User: What is the target?

Model: It is a TetR/AcrR family transcriptional regulator from Streptomyces.

User: Its sequence is: MPKQVDHRERREAIARALWRVVDLRGVQHLSLREIAREAGISHGQLQHYFASRQALLTFAMDFAAEQTTQRISRSLEQLGDPPHPRDVLRLTLTEMLPLHADARATSRMNAAYVLEALHDEEVLARTRDAMAQGRAQMEGLIRRAIADGHIDSTRDPATETDLLLALTGFATLIELRVIDPQDVLKAVDQHLDRLFDQ

The starting design is a 90-residue minibinder: MSVEEYIEKVKELLKLSAEDDDPYTKLVYLAAAKYTIKNLLLQLAEELWGDEEEKEKYYKKAKELSEEVVKAQIKASEEVKEKKKEEEEE

In silico complex, binder last:
Amino acid sequence: MPKQVDHRERREAIARALWRVVDLRGVQHLSLREIAREAGISHGQLQHYFASRQALLTFAMDFAAEQTTQRISRSLEQLGDPPHPRDVLRLTLTEMLPLHADARATSRMNAAYVLEALHDEEVLARTRDAMAQGRAQMEGLIRRAIADGHIDSTRDPATETDLLLALTGFATLIELRVIDPQDVLKAVDQHLDRLFDQ
Amino acid sequence: MSVEEYIEKVKELLKLSAEDDDPYTKLVYLAAAKYTIKNLLLQLAEELWGDEEEKEKYYKKAKELSEEVVKAQIKASEEVKEKKKEEEEE
């Protein structure tokens, strides 16, 4: 439907404006008026597309996830065929870290969304579902790596998945600017080397 | 995991970090602690849904743990810098 496609493009443009505001000023300064200004539209026009700050944040989160998936897919095309699972996991983990503008904005939005879950049951449910889906996808990668002989078969896939996801906790170090991002990547690489050391 | 089990896991990860000699390994434990706190926030939201007073109590405890983890992250980051200087001088 032509109007549906045009409407989505407008919502995506507003979401990108939100990402820029979050990246530049953080979540504490996130207002619909500021986002509308960044998007080059009126406050009333923004409210036509998003009934609330929460609705915009939810859409922006979903859109960010789609964009991240697309970036990972494109990067995987540049790796071997098939790409080595260590490289796939490293790429996935580094895309979950605030190492570039889009990832920083996504990281900050994720933190704000988790806090919204304290007071909004729909946000809580969506957050838990999204985390479960991400966990299942990563566990699938590990199970395939074990089946293909890249990871020792005595490793528990569920436990190793949790340990990899735990590395997303490095986001705080990067956002606080108290450590060189390359040192974070070294720590990630040390962990992956252990996981793949047969 | 329950709210209390997540809290105990954060405390355990802080202890493991403090006991380790390798600052990169310390940072891995502390990253896991931050990830565990994220899960703690979601768990307290679900487990204590509708009990705003108790939810606020545990949220305050989660914030205190988060501050402790951040302090440890800063300290471990300084240890990484010192280790890198020693390696360059050798």

Where does it sit?

Model: The binder's second and third helices lie along a mostly helical surface, from a greasy patch around Val114 and Leu118, past Gly169 and Phe170, to Asp183. Every residue I number above 100 is the target's, and the rest are the binder's. All structures and effects here are computed, not measured by experiment.

User: Is Ser77Phe/Val80Ile likely to harm binding?

Model: Yes, it is predicted to be harmful. In helix 3, Phe77 meets the same Val178 and Ile179 as serine, while Ile80 only grazes Asp183, which valine rests against. Hydrogen bonds appear elsewhere, but helix 2 loses contacts with Gly169 and Leu173, suggesting that the added bulk shifts the binder.

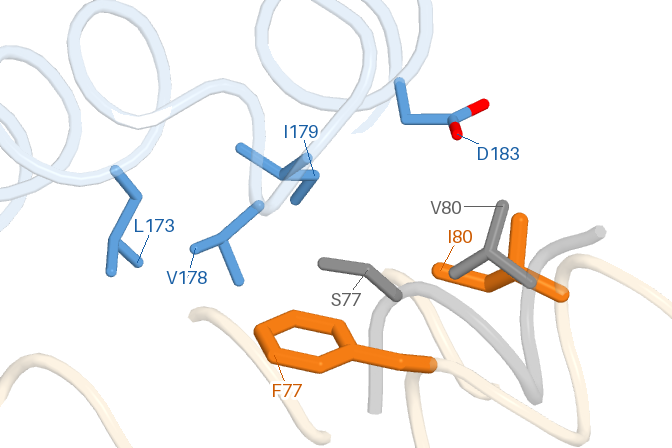
Ser77Phe/Val80Ile near Val178, Ile179 and Asp183, with old side chains in gray, new ones in orange and target residues in blue. Throughout, dashed lines are the polar contacts of just the one model drawn; only those that persist from model to model count as bonds in the text.

User: Does Tyr35Thr/Glu87Leu push affinity up or down?

Model: Down, by prediction. Tyr35 in helix 2 covers Leu165 and Ala166. Threonine hydrogen-bonds to the backbone of Ala166 and Gly169 but gives up Leu165, perhaps a poor trade for the ring. Leu87 also loses glutamate's faint contact with Lys186.

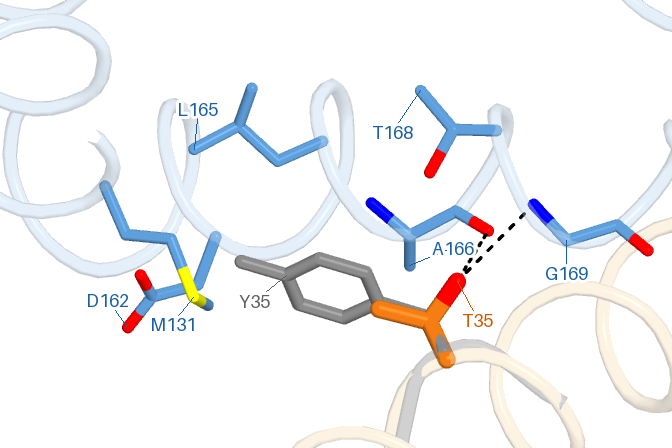
Tyr35Thr beside Leu165, Ala166 and Gly169.

User: Would Val28Met/Ser77Ala outcompete the starting design?

Model: Plausibly it would: it is predicted to bind better and becomes the best design so far. In helix 2, Met28 keeps valine's contact with Leu167 and reaches Phe170. Ala77 keeps Val178 but leaves Ile179, while Gln73 gains a hydrogen bond to the Gly169 backbone and Ile74 meets Leu176. Either substitution could be responsible.

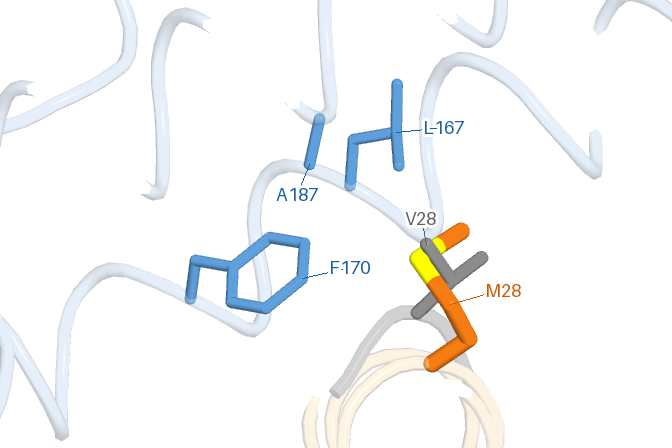
Val28Met beside Leu167, Phe170 and Ala187.

User: What is the expected effect of Lys34Glu/Leu42Phe/Glu52Leu/Tyr59Leu?

Model: It is expected to diminish binding greatly, and no reliable complex emerges. In the best design so far, Lys34 lies against Gly169 and Thr172, Leu42 nestles among Val114, Thr127 and Met131, and Tyr59 covers Leu115 and Leu118; Glu52 is peripheral. Phenylalanine may crowd Leu42's niche, but the cause cannot be isolated.

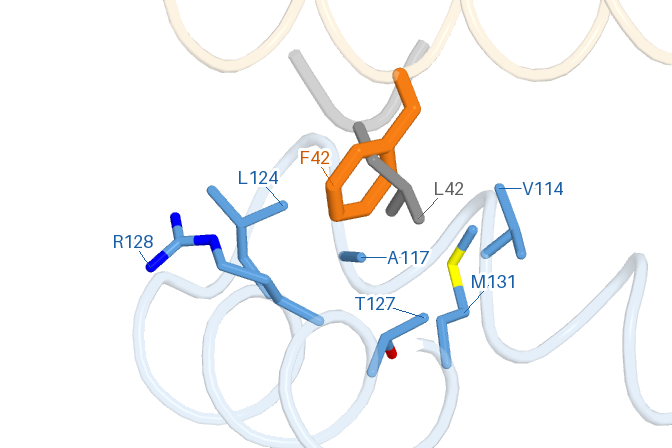
Leu42Phe among Val114, Thr127 and Met131.

User: Could Ala45Lys/Glu46Arg/Glu52Gln/Val70Phe cost the binder some grip?

Model: Yes, the predicted grip loosens drastically, leaving the binder's placement uncertain. Ala45 in helix 2 tucks against Leu118 and Leu124, an unpromising place for a long, charged chain. Arginine at 46 would turn the salt bridge with Arg128 into a meeting of like charges. Glu52 and Val70 have only light contacts to lose.

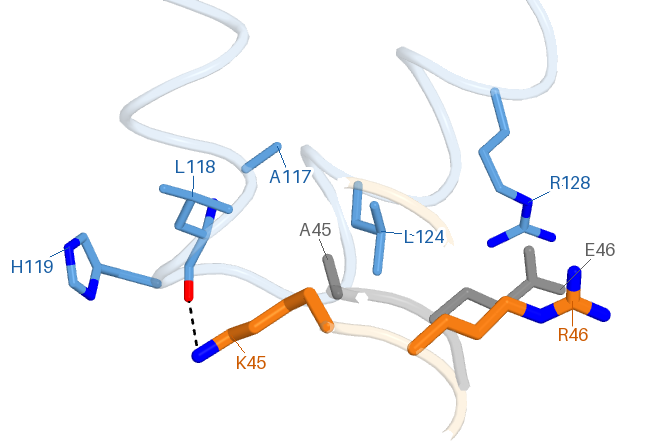
Ala45Lys/Glu46Arg facing Leu118, Leu124 and Arg128.

User: I need something at least as good as the best design so far. Does Ala31Ser/Lys81Leu clear that bar?

Model: No, it is predicted to fall far short. Ala31 in helix 2 sits against Gly169 and Phe170. Serine keeps both and adds backbone hydrogen bonds, while position 81 only brushes Val178 before and after. These contacts do not explain the drop, though burying a hydroxyl may be costly.

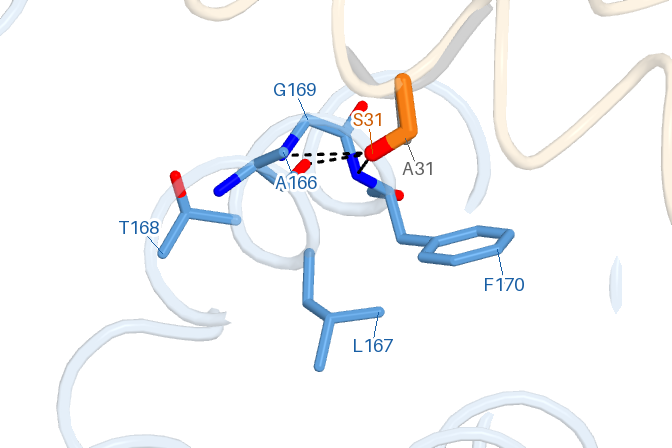
Ala31Ser beside Ala166, Gly169 and Phe170.

User: Is Lys34Glu/Tyr35Lys/Ala45Val/Glu52Asp likely to be harmful?

Model: Yes, likely very harmful, with no dependable binding arrangement predicted. It reverses the charge beside Thr172, replaces the ring covering Leu165 and Ala166 with a charged chain, and puts a branched residue against Leu118 and Leu124. Any of these could matter more than shortening the outlying Glu52.

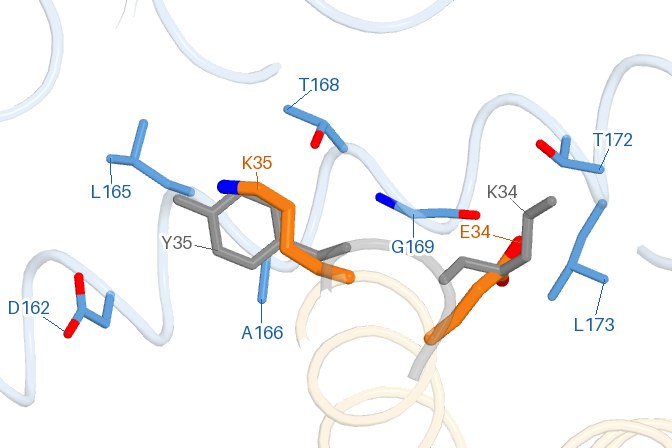
Tyr35Lys/Lys34Glu near Leu165, Ala166, Gly169 and Thr172.

User: Which way does Lys38Glu/Ala45Gly move affinity?

Model: Sharply down, in the prediction. In helix 2, Glu38 trades lysine's contact with Met131 for Val114 and a hydrogen bond to Asn110. Gly45 hardly reaches Leu118 and Leu124, and nearby Leu44 and Trp49 lose contacts with those leucines. Removing alanine's methyl may leave a gap and make the helix less stable.

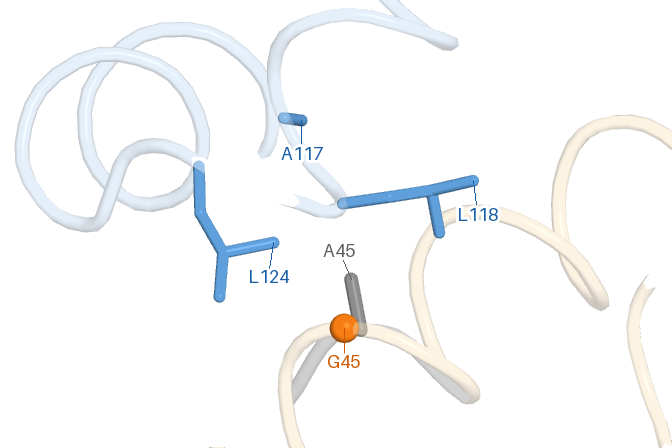
Ala45Gly facing Ala117, Leu118 and Leu124.

User: Would Tyr24Met/Lys38Met outcompete the best design so far?

Model: Plausibly yes: predicted binding improves, and both substitutions carry forward. Met38 lies against Met131 as lysine does, but without a charge beside that greasy side chain. Tyr24, early in helix 2, has no stable contact by this stage, whereas methionine lightly touches Phe170, Ile179, Asp183 and Ala187. Both may help.

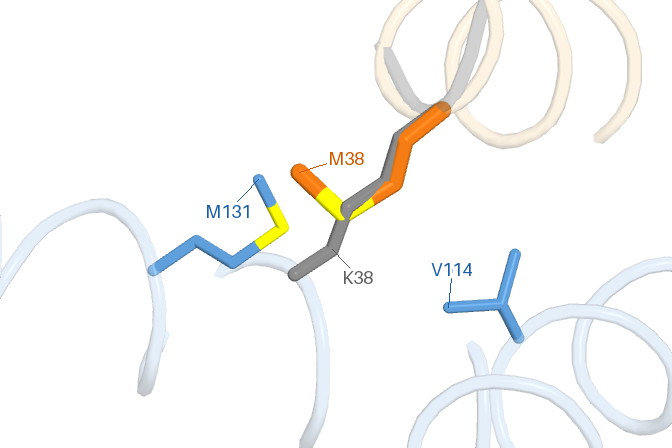
Lys38Met beside Val114 and Met131.

User: What should I expect from Ser17Ala/Met28Asn/Glu54Lys/Tyr58Phe?

Model: It is expected to enhance binding, and becomes the best design so far. The contacts do not show why. Asn28 only skims Leu167, Phe170, Ala187 and His191, where methionine presses on the first two. Positions 17, 54 and 58 make no lasting target contact either way, so any benefit from them is presumably indirect.

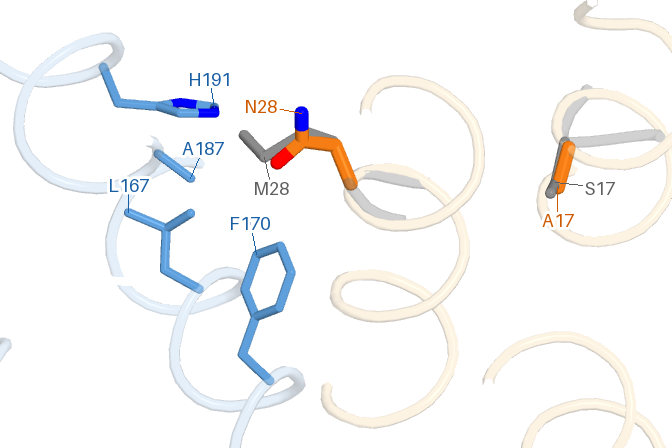
Met28Asn/Ser17Ala, with the target's Leu167, Phe170, Ala187 and His191.

User: Could Leu44Ile/Val70Leu loosen the grip?

Model: No, the predicted grip stays about the same, and neither substitution is kept. Contact thins between position 44 in helix 2 and Leu118, and between position 70 in helix 3 and Thr172. Elsewhere, Met24 settles against Phe170 while contacts with Leu173 and Leu176 are lost. These conservative swaps seem tolerated together.

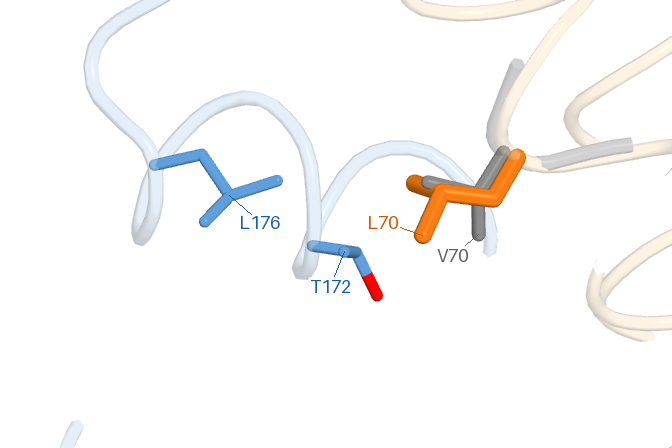
Val70Leu beside Thr172 and Leu176.

User: Does Asn28Ser/Ala45Gln at least match the best design so far?

Model: No, it falls well short, with no convincing complex predicted. Asn28 has only light contacts to lose, whereas glutamine must fit where alanine meets Leu118 and Leu124. I suspect position 45, since variants with lysine, valine or glycine there also fare badly, though each carries other substitutions.

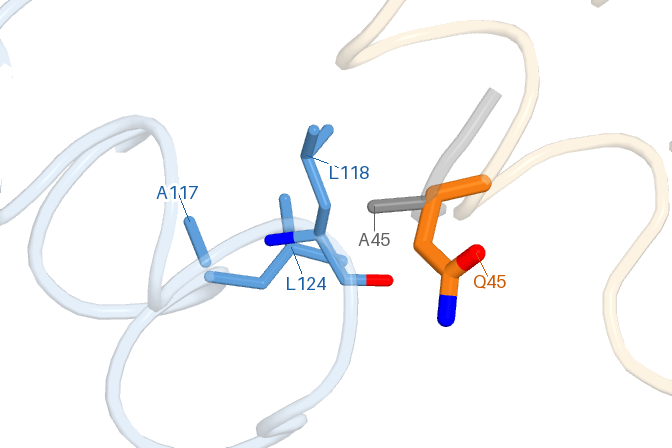
Ala45Gln facing Ala117, Leu118 and Leu124.

User: Is Asp21Lys/Leu27Ala likely to hurt binding?

Model: No, it is predicted to be roughly neutral, and the best design so far stands. Position 21, in a loop, has no regular target contact with either charge. In helix 2, Ala27 keeps Phe170 but loses leucine's reach to Leu173. Ala77 now meets Leu173, and Met24 and Asn28 close on Phe170, which may compensate.

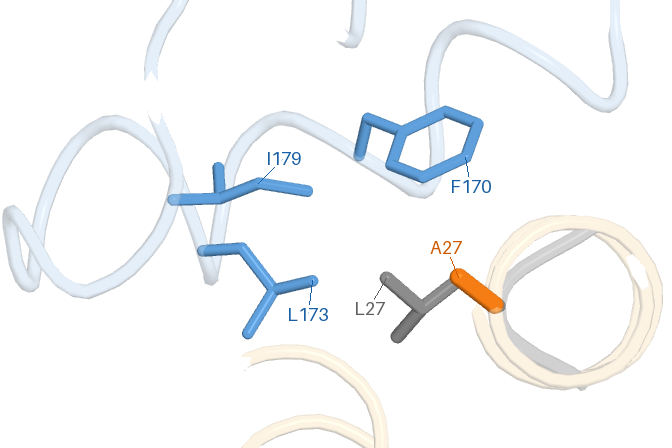
Leu27Ala near Phe170, Leu173 and Ile179.

User: Does Tyr35Arg/Leu42Phe/Lys55Arg/Gln73Asn raise or lower affinity?

Model: It lowers predicted affinity greatly, and the model cannot place the binder with confidence. The variant again removes Tyr35's ring and enlarges Leu42. It also alters both helix 3 residues that hydrogen-bond to the target's backbone, Lys55 at Leu118 and Gln73 at Gly169. Asparagine may be too short, but the blame cannot be divided.

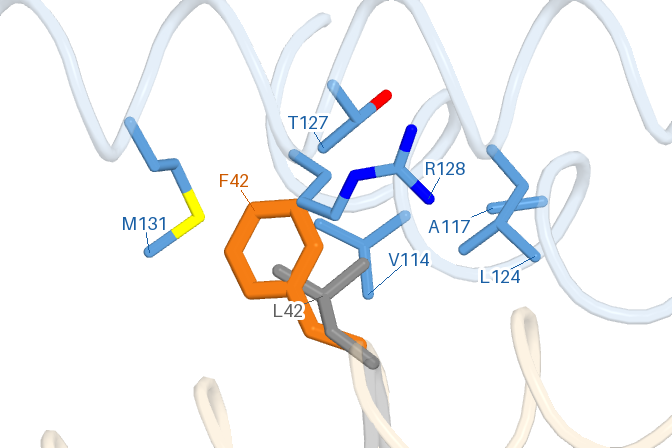
Leu42Phe among Val114, Thr127 and Met131, with the variant laid onto the earlier design's pose.

User: Would Leu27Met/Asn28Gln/Met38Asn/Leu44Tyr beat the best design so far?

Model: No, it would plausibly lose by a wide margin, as the prediction finds no trustworthy fit. Asn38 puts a short polar group where methionine meets Met131, and Tyr44 brings a bulky ring to leucine's place against Leu118. Positions 27 and 28, near Phe170, have tolerated other changes, so I tentatively suspect 38 or 44.

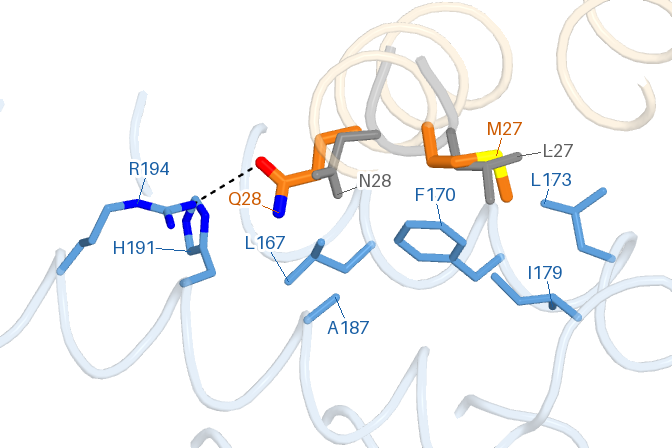
Leu27Met/Asn28Gln near Leu167, Phe170, Leu173 and His191.

User: What effect is expected from Asn28Gly/Glu46Thr/Lys55Arg/Lys81Ala?

Model: Binding is expected to diminish greatly, with no well-defined complex. Threonine cannot replace Glu46's salt bridge with Arg128, and arginine may not reproduce Lys55's hydrogen bond to Leu118. Asn28 and Lys81 touch the target only lightly, although glycine could weaken helix 2.

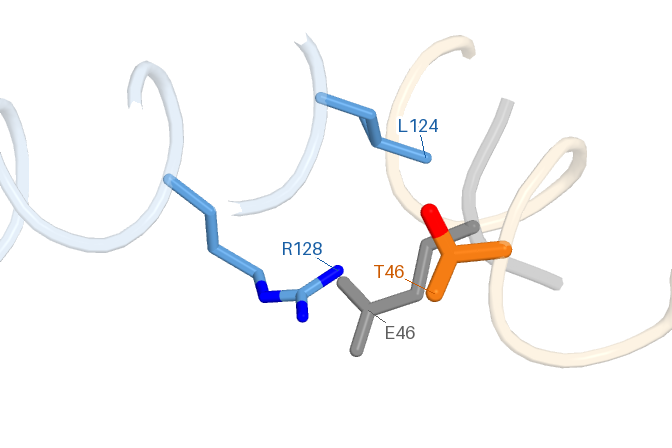
Glu46Thr beside Leu124 and Arg128.

User: Which design is best overall?

Model: The one carrying Ser17Ala/Tyr24Met/Val28Asn/Lys38Met/Glu54Lys/Tyr58Phe/Ser77Ala. It is predicted to bind far better than the start, with a confidently modelled interface.

Its sequence is: MSVEEYIEKVKELLKLAAEDDDPMTKLNYLAAAKYTIMNLLLQLAEELWGDEEKKEKFYKKAKELSEEVVKAQIKAAEEVKEKKKEEEEE

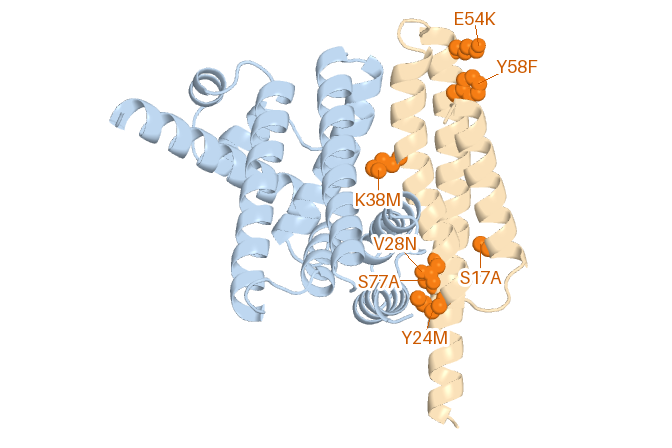
The whole final complex, with the target in pale blue, the binder in pale orange and side chains that differ from the start as orange spheres.

User: So what does this target want from a binder?

Model: The predictions favor a close-fitting, largely nonpolar face on helix 2: alanine at 31 against Gly169 and Phe170, tyrosine at 35 over Leu165 and Ala166, methionine at 38 against Met131, leucines at 41 and 42 by Val114, and alanine at 45 against Leu118 and Leu124. Trp49 and Tyr59 flank that leucine patch, and a small residue at 77 seems to suit Val178.

The favored polar contacts are salt bridges from Glu46 to Arg128 and from Lys84 to Asp180 and Asp183, plus hydrogen bonds from Lys55 and Gln73 to the target's backbone. Positions 21, 27 and 28 look more forgiving.

Since substitutions always come in groups, the warnings are inferences. The predictions argue against resizing Ala45, phenylalanine at 42 or 77, glutamate at 34, and losing Tyr35's ring or Glu46's negative charge. They also discourage trading nonpolar contact for short polar side chains at 31, 35 or 38, even where a new hydrogen bond forms.